A phenylalanine on a loop offers its aromatic ring at the binding site of our target, a MoaD/ThiS family protein from a Candidatus Bathyarchaeota archaeon.

The target sequence is: MEVKVRLFARLREIAGSREVSIEVGDGSTVEDVVEKLSERFGGEFRRYLEENLREERLYLVLNGVGIDRSRASTTSVRDGDILAIIPPIGGG

The starting design, an 86-residue minibinder, is: DNSNYNVLSLIEALEGYTVEELLGGGGAQEEVLEIARALVSKVSESRAINIIAVVVVDNNDDLTEKEAVEVAKRLVALYKEKFPDQ

Modelled complex:
């Protein structure tokens, strides 16, 4: 199944795209999508994403509904879902 | 996506406005202020400022992150003037 990931600000700049499609298996979670995204881009993208996720500076929005980072491993995704990853801006 | 008032649809609506329009130009003021109010209601003021600033910086290559945050803060201030009991 495919999940569309919307990228913003620094993530968009590093990836060179406003959005990407990530393929995951049945029973996948938001956490699985984020890991696939990190694998796809690697390098600076993975470093930035993992650091800001660990520091709880990313706002995750699944189909327009914000989710806590702590629930990423238990929040299932479906084909055609849209995950927005919104980083901090302005030194925050 | 189950409504026009979720965080993603509000982001997409904001993407449709220039900075001038976001700050009250072009006759779009009422609609823009309603979007800002809805966003603050859905998340929080500080998160709404960050989201608006993200949209502004991504759509305006000539603005710094600091300038985008100032635009976002100005928009939120304008909505509070329109809806003062928020």
């Amino acid at each position: 199944m495919e999940v569309k990931v919307r990228l913003f600000a620094r993530l968009r700049e590093i990836a060179g795209s406003r959005e990407v499609s990530i393929e995951v298996g049945d029973g996948s979670t938001v956490e699985d999508v984020v890991e696939k995204l990190s694998e796809r881009f690697g390098g600076e993208f993975r470093r930035y994403l993992e650091e800001n996720l660990r520091e709880e500076r990313l706002y995750l929005v699944l189909n327009g509904v914000g989710i806590d980072r702590s629930r990423a491993s238990t929040t299932s995704v479906r084909d055609g879902d849209i995950l927005a990853i919104i980083p901090p801006i302005g030194g925050g | 996506d189950n409504s026009n008032y979720n965080v993603l649809s509000l982001i997409e609506a904001l993407e449709g406005y220039t900075v001038e329009e976001l700050l009250g130009g072009g006759g779009a003021q009422e609609e823009v202020l309603e979007i800002a109010r809805a966003l603050v209601s859905k998340v929080s003021e500080s998160r709404a400022i960050n989201i608006i600033a993200v949209v502004v910086v991504d759509n305006n290559d000539d603005l710094t992150e600091k300038e985008a945050v100032e635009v976002a803060k100005r928009l939120v201030a304008l909505y509070k003037e329109k809806f003062p009991d928020q």

Nothing here is measured: every structure is a prediction, and every binding outcome is deduced from those predictions.

That phenylalanine is F8. The binder's first helix reaches it with I11, while binder V7 makes a backbone-to-backbone hydrogen bond with target G64 and binder E15 pairs with target R6. Helix 4 lies across target F8, R12, Y59 and the stretch from I86 to I89, and helix 5 meets the target's tail. All mutations are in the binder, and each round is built on and compared with the best design so far.

## Round 1: Two tryptophans

What do V54->W and D58->W, both in helix 4, do to the starting design?

Result: Predicted affinity decreases sharply. Originally, V54 rests against target F8 and I89, while D58 touches F8, forms a salt bridge with R12 and hydrogen-bonds to the backbone of A9. The variant has no reliable predicted placement. Crowding and the lost charge are both plausible causes.

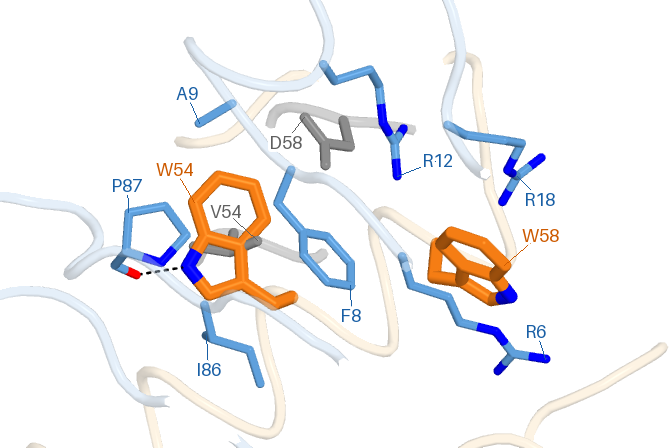
V54->W and D58->W near target F8, A9 and R12, with old side chains in gray, new ones in orange and target residues in blue. These views use one predicted model apiece and draw its polar contacts as dashes; the text goes by what most predictions agree on, which may be fewer bonds.

## Round 2: Small polar side chains

How does the design respond to L8->N in helix 1, together with A68->S in helix 5?

Result: The pair is predicted to be beneficial. Binder position 8 shifts its contact from target I82 to G64, and its neighbor V7 now also nestles against G64. Binder V54 gains target I86 as I51 loses it, while binder E12 and V43 let go of target R6 and Y59, respectively.

Position 68 has no consistent contact before or after, so a compact asparagine suiting the G64 loop is the likelier explanation, though it is not tested alone. Both mutations are carried forward.

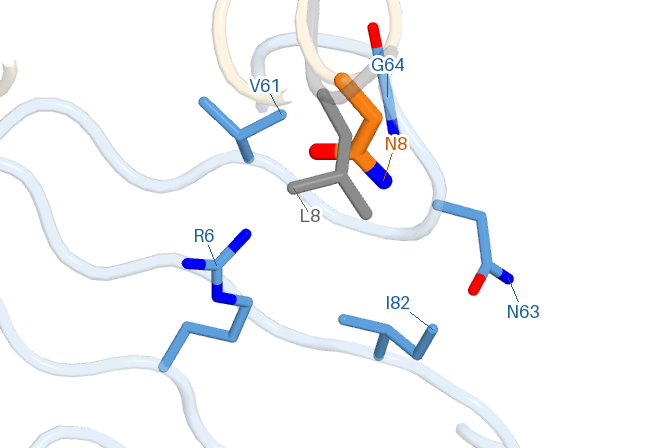
L8->N beside target V61, N63, G64 and I82.

## Round 3: Helix 3 and a loop

Does anything change with V40->A in helix 3 and D61->P in a loop?

Result: The combination is predicted to be neutral. Neither position steadily touches the target with either side chain, which probably explains the indifference. Neither mutation is kept.

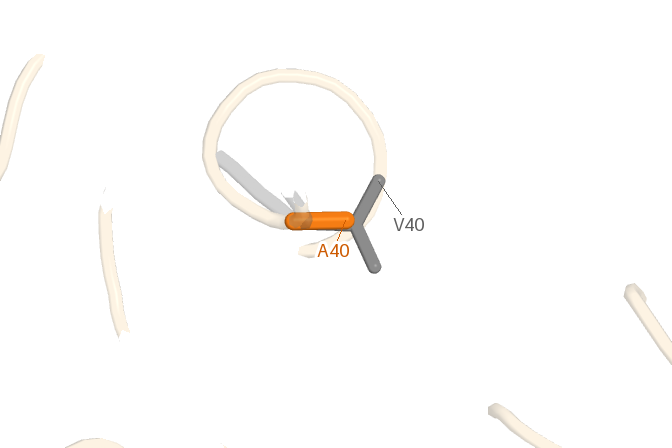
V40->A, with no target residue near enough to be drawn.

## Round 4: Glutamine and tyrosine

What happens with N8->Q in helix 1 and E65->Y in helix 5?

Result: The variant is expected to be a weaker binder. Binder E65 leans on target I89 and hydrogen-bonds to the backbone of G90. Tyrosine keeps I89 and reaches target A9, R10 and E13, but gives up the G90 bond. Meanwhile binder Q8 moves from target G64 to I82, and V7 stops packing against G64. Those losses may outweigh the tyrosine's new contacts.

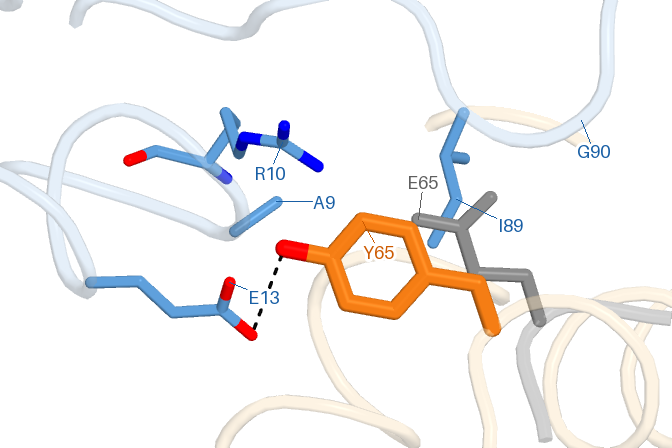
E65->Y among target A9, R10, E13, I89 and G90.

## Round 5: Three separate segments

How do N6->I in the opening loop, A53->R in helix 4 and E65->M in helix 5 fare together?

Result: They are predicted to be strongly deleterious. Beforehand, binder N6 touches target G64, and both A53 and E65 touch target I89. The variant's position on the target is uncertain, so its contacts cannot be read. Methionine cannot reproduce glutamate's hydrogen bonding, and arginine may crowd the tail, but any of the three could contribute.

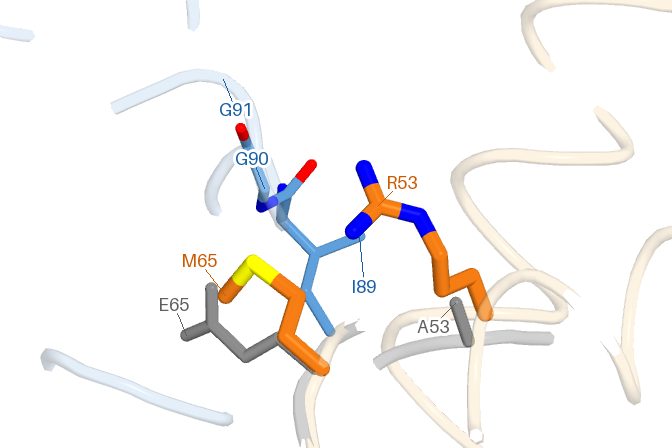
E65->M and A53->R near target I89, G90 and G91, with the variant laid onto the earlier design's pose.

## Round 6: A shorter acid

What is the effect of E65->D, combined with R37->H and V40->A in helix 3?

Result: Predicted affinity is essentially unchanged. The helix 3 positions stay out of the interface. Binder D65 loses the hydrogen bond to target G90 but lies against I89 and G90, and binder V55 picks up target F8. That hydrogen bond therefore seems dispensable, at least here. The round 2 design remains the best so far.

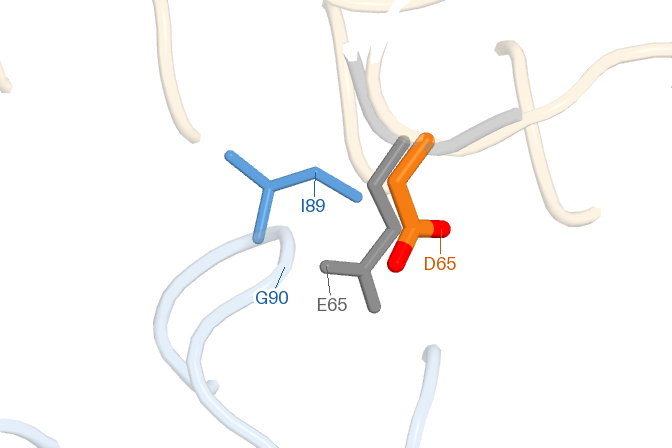
E65->D next to target I89 and G90.

## Round 7: Methionine and phenylalanine

What if two polar residues turn hydrophobic, through N6->M and D58->F?

Result: A much weaker binder is expected, and no dependable bound arrangement emerges. In the best design so far, N6 meets target G64, and D58 ties together target F8, A9 and R12 while its backbone hydrogen-bonds to R18. Phenylalanine can neither form a salt bridge with R12 nor replace the bond to A9, a likely cost, although N6 changes too.

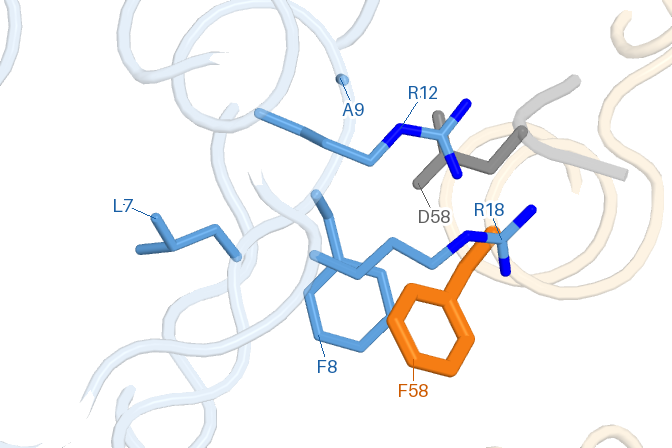
D58->F facing target F8, A9, R12 and R18.

## Round 8: Neighbors in helix 4

Where do N50->F and I51->V take the design?

Result: Predicted affinity decreases by a large margin. Binder N50 hydrogen-bonds to the target backbone at P87 and I89. Phenylalanine instead spreads over target Y59, I86, P87 and P88 without those bonds, while binder V51 keeps isoleucine's contact with Y59. The lost bonds are the leading suspect, since covering backbone polar groups without giving them a partner is usually costly.

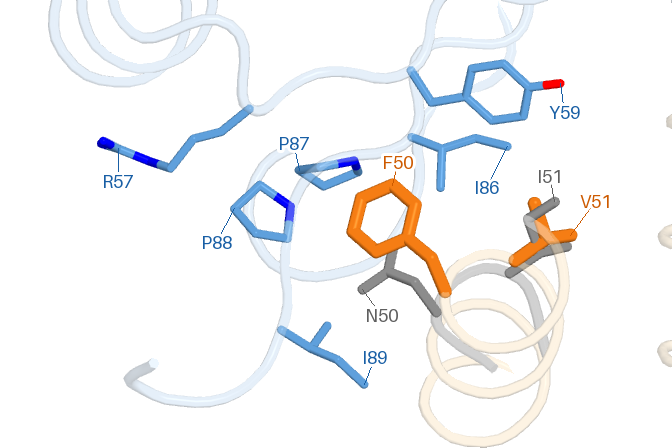
N50->F and I51->V against target Y59 and I86 through I89.

## Round 9: Branched side chains

How does helix 4 handle N50->L and D58->I?

Result: This pair is predicted to be highly deleterious. Both original side chains hydrogen-bond to the target backbone, N50 at the tail and D58 at A9, and neither replacement can do so. The binder can no longer be placed with confidence, consistent with these polar groups helping to set its position.

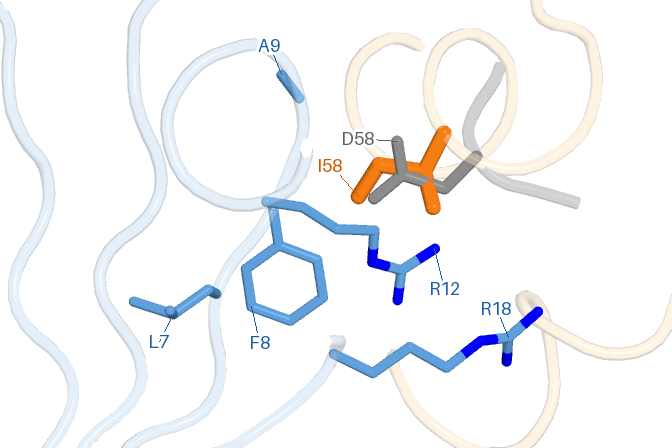
D58->I near target F8, A9, R12 and R18.

## Round 10: Rings on helix 1

What comes of N8->H and E15->Y?

Result: Predicted affinity decreases. Where binder N8 touches only target G64, histidine hydrogen-bonds to the backbone of V61 and G64 and also reaches N63, I82 and A84. However, binder Y15 trades the salt bridge with target R6 for contact with F8, which binder D58 no longer touches. Losing the charge pair may cost more than histidine adds, but the two effects are not separated.

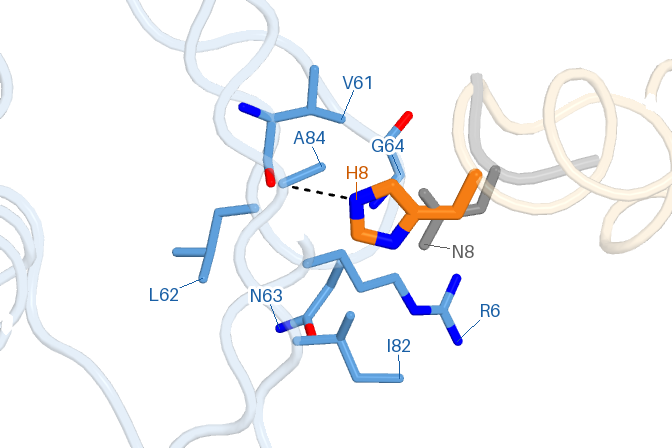
N8->H beside target V61, N63, G64, I82 and A84.

## Round 11: One smaller, two larger

What do I51->A and V57->F in helix 4 do alongside F83->Y near the binder's end?

Result: The variant is expected to be a far weaker binder, with no trustworthy bound pose. Before the change, binder I51 sits against target Y59, V57 against target I89, and F83 is outside the interface. Alanine might leave a gap beside Y59, but this round alone cannot assign the blame.

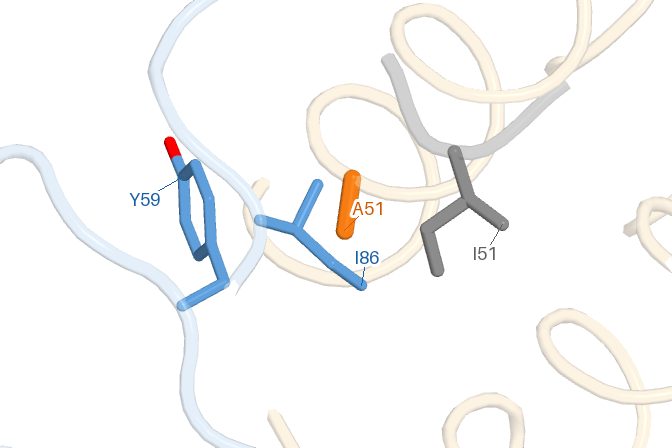
I51->A opposite target Y59 and I86.

## Round 12: Longer side chains

How does V54->L in helix 4 work out in the company of N8->Q and E15->Y?

Result: Predicted affinity decreases steeply. Binder V54 fits among target F8, A9, I86 and I89; leucine gains P87 but loses F8 and I86. Nearby, binder D58 loses both F8 and its hydrogen bond to A9, suggesting that the larger residue disturbs the seating of helix 4. Binder Y15 again forfeits the salt bridge to target R6, and Q8 only grazes the target.

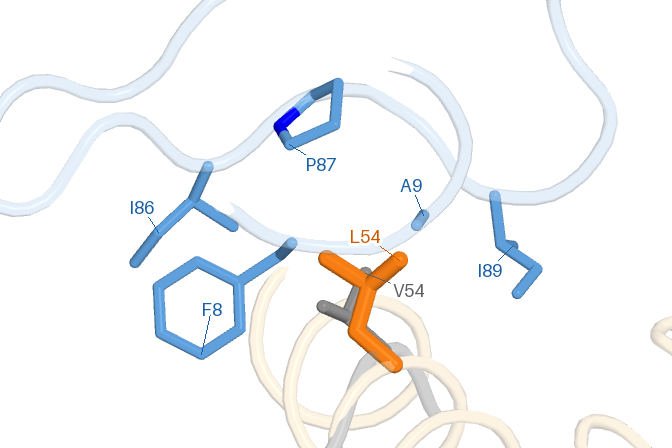
V54->L surrounded by target F8, A9, I86, P87 and I89.

## Round 13: Leucine, tyrosine and aspartate

What follows from N6->L and N8->Y, plus N59->D in helix 4?

Result: The set is predicted to be strongly deleterious. Binder Y8 hydrogen-bonds to the target backbone at V61, N63 and I82, and D59 adds a salt bridge with target R18. Against that, position 6 loses target G64 and binder D58 loses target F8. With so much gained, the contacts do not readily explain the size of the drop.

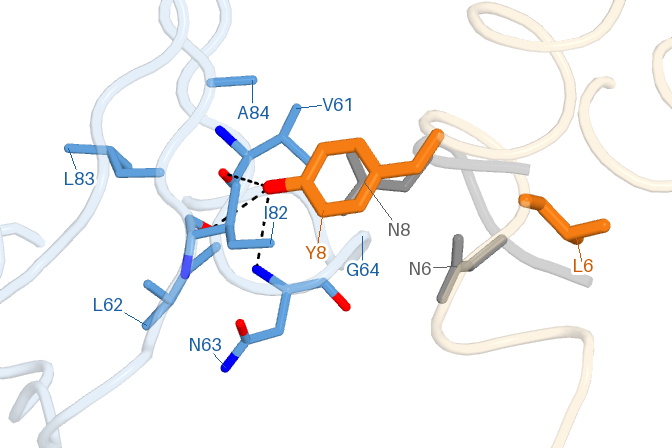
N8->Y and N6->L near target V61, N63, G64 and I82.

## Round 14: Around the start of helix 1

What about N6->L with just N8->Q?

Result: There is a large decrease in predicted affinity. Both asparagines lie against target G64, whereas their replacements merely brush it. Binder V7 also loses its packing and its backbone hydrogen bond there. The short amides may help hold this segment close enough for the two backbones to pair.

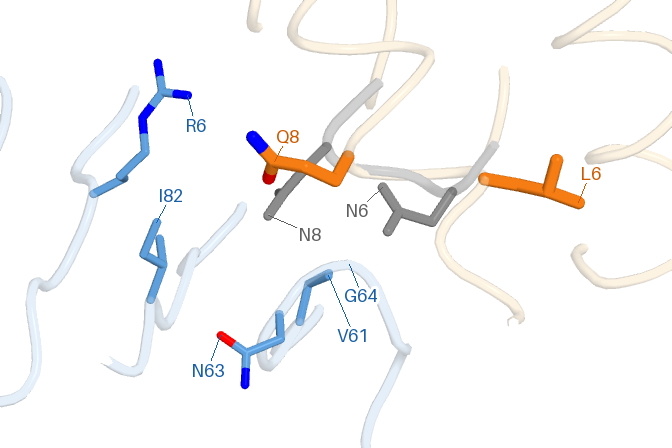
N8->Q and N6->L by target V61, N63, G64 and I82.

## Round 15: Helices 4 and 5

How do N50->M, I51->F and E65->M affect the design?

Result: A much weaker binder is expected, and its placement on the target is unresolved. The methionines remove the side chains that hydrogen-bond to target P87, I89 and G90, while phenylalanine adds bulk beside target Y59. As in round 8, the tail's backbone may be missing a polar partner.

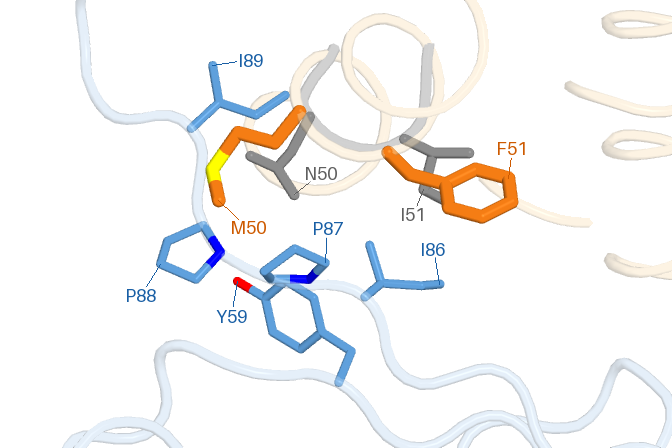
N50->M and I51->F alongside target Y59 and I86 through I89.

## Round 16: Serine, lysine and phenylalanine

What happens with D1->S at the binder's start, G16->K in helix 1 and V57->F in helix 4?

Result: Predicted affinity increases, and all three mutations are kept. Binder V57 touches only target I89, whereas phenylalanine spans from I89 to A9 and E13. Positions 1 and 16 have no steady contacts before or after, so the ring's reach is the most visible explanation, although their change in charge could matter. V57->F also appears in round 11, which points to its companions there, especially I51->A, as the cause of that loss.

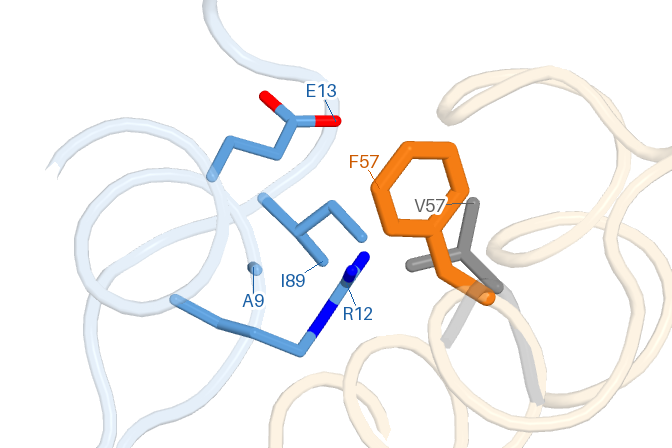
V57->F among target A9, R12, E13 and I89.

## What this target wants

The best design overall comes from round 16 and carries D1->S, L8->N, G16->K, V57->F and A68->S. It has a confidently modelled interface and is expected to be a stronger binder than the starting design.

Its sequence is: SNSNYNVNSLIEALEKYTVEELLGGGGAQEEVLEIARALVSKVSESRAINIIAVVVFDNNDDLTEKESVEVAKRLVALYKEKFPDQ

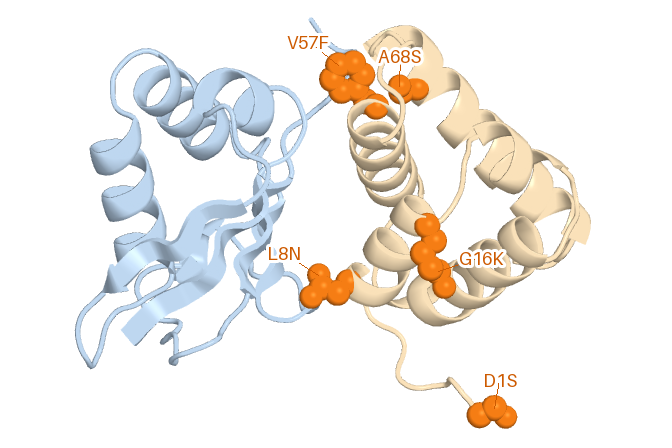
The final complex, with the target in pale blue, the binder in pale orange and side chains that differ from the start as orange spheres.

Because every round combines mutations, the preferences of single positions are inferences. The predictions favor a helix 4 that mixes polar anchors with well-sized hydrophobic residues. The anchors are N50, for the backbone of the target's tail, and D58, for target A9 and R12. Between them, the favored pattern is isoleucine at 51 against target Y59, a compact valine at 54 beside target F8, and an aromatic ring at 57 reaching target A9, E13 and I89.

Elsewhere, the predictions favor asparagines at binder positions 6 and 8, flanking the backbone bond from V7 to target G64, along with glutamate at 15 facing target R6 and either acid at 65 by the tail. They disfavor variants that make the polar anchors hydrophobic, enlarge positions 8 or 54, or cut position 51 down to alanine, and they show that extra contacts alone do not make a better design.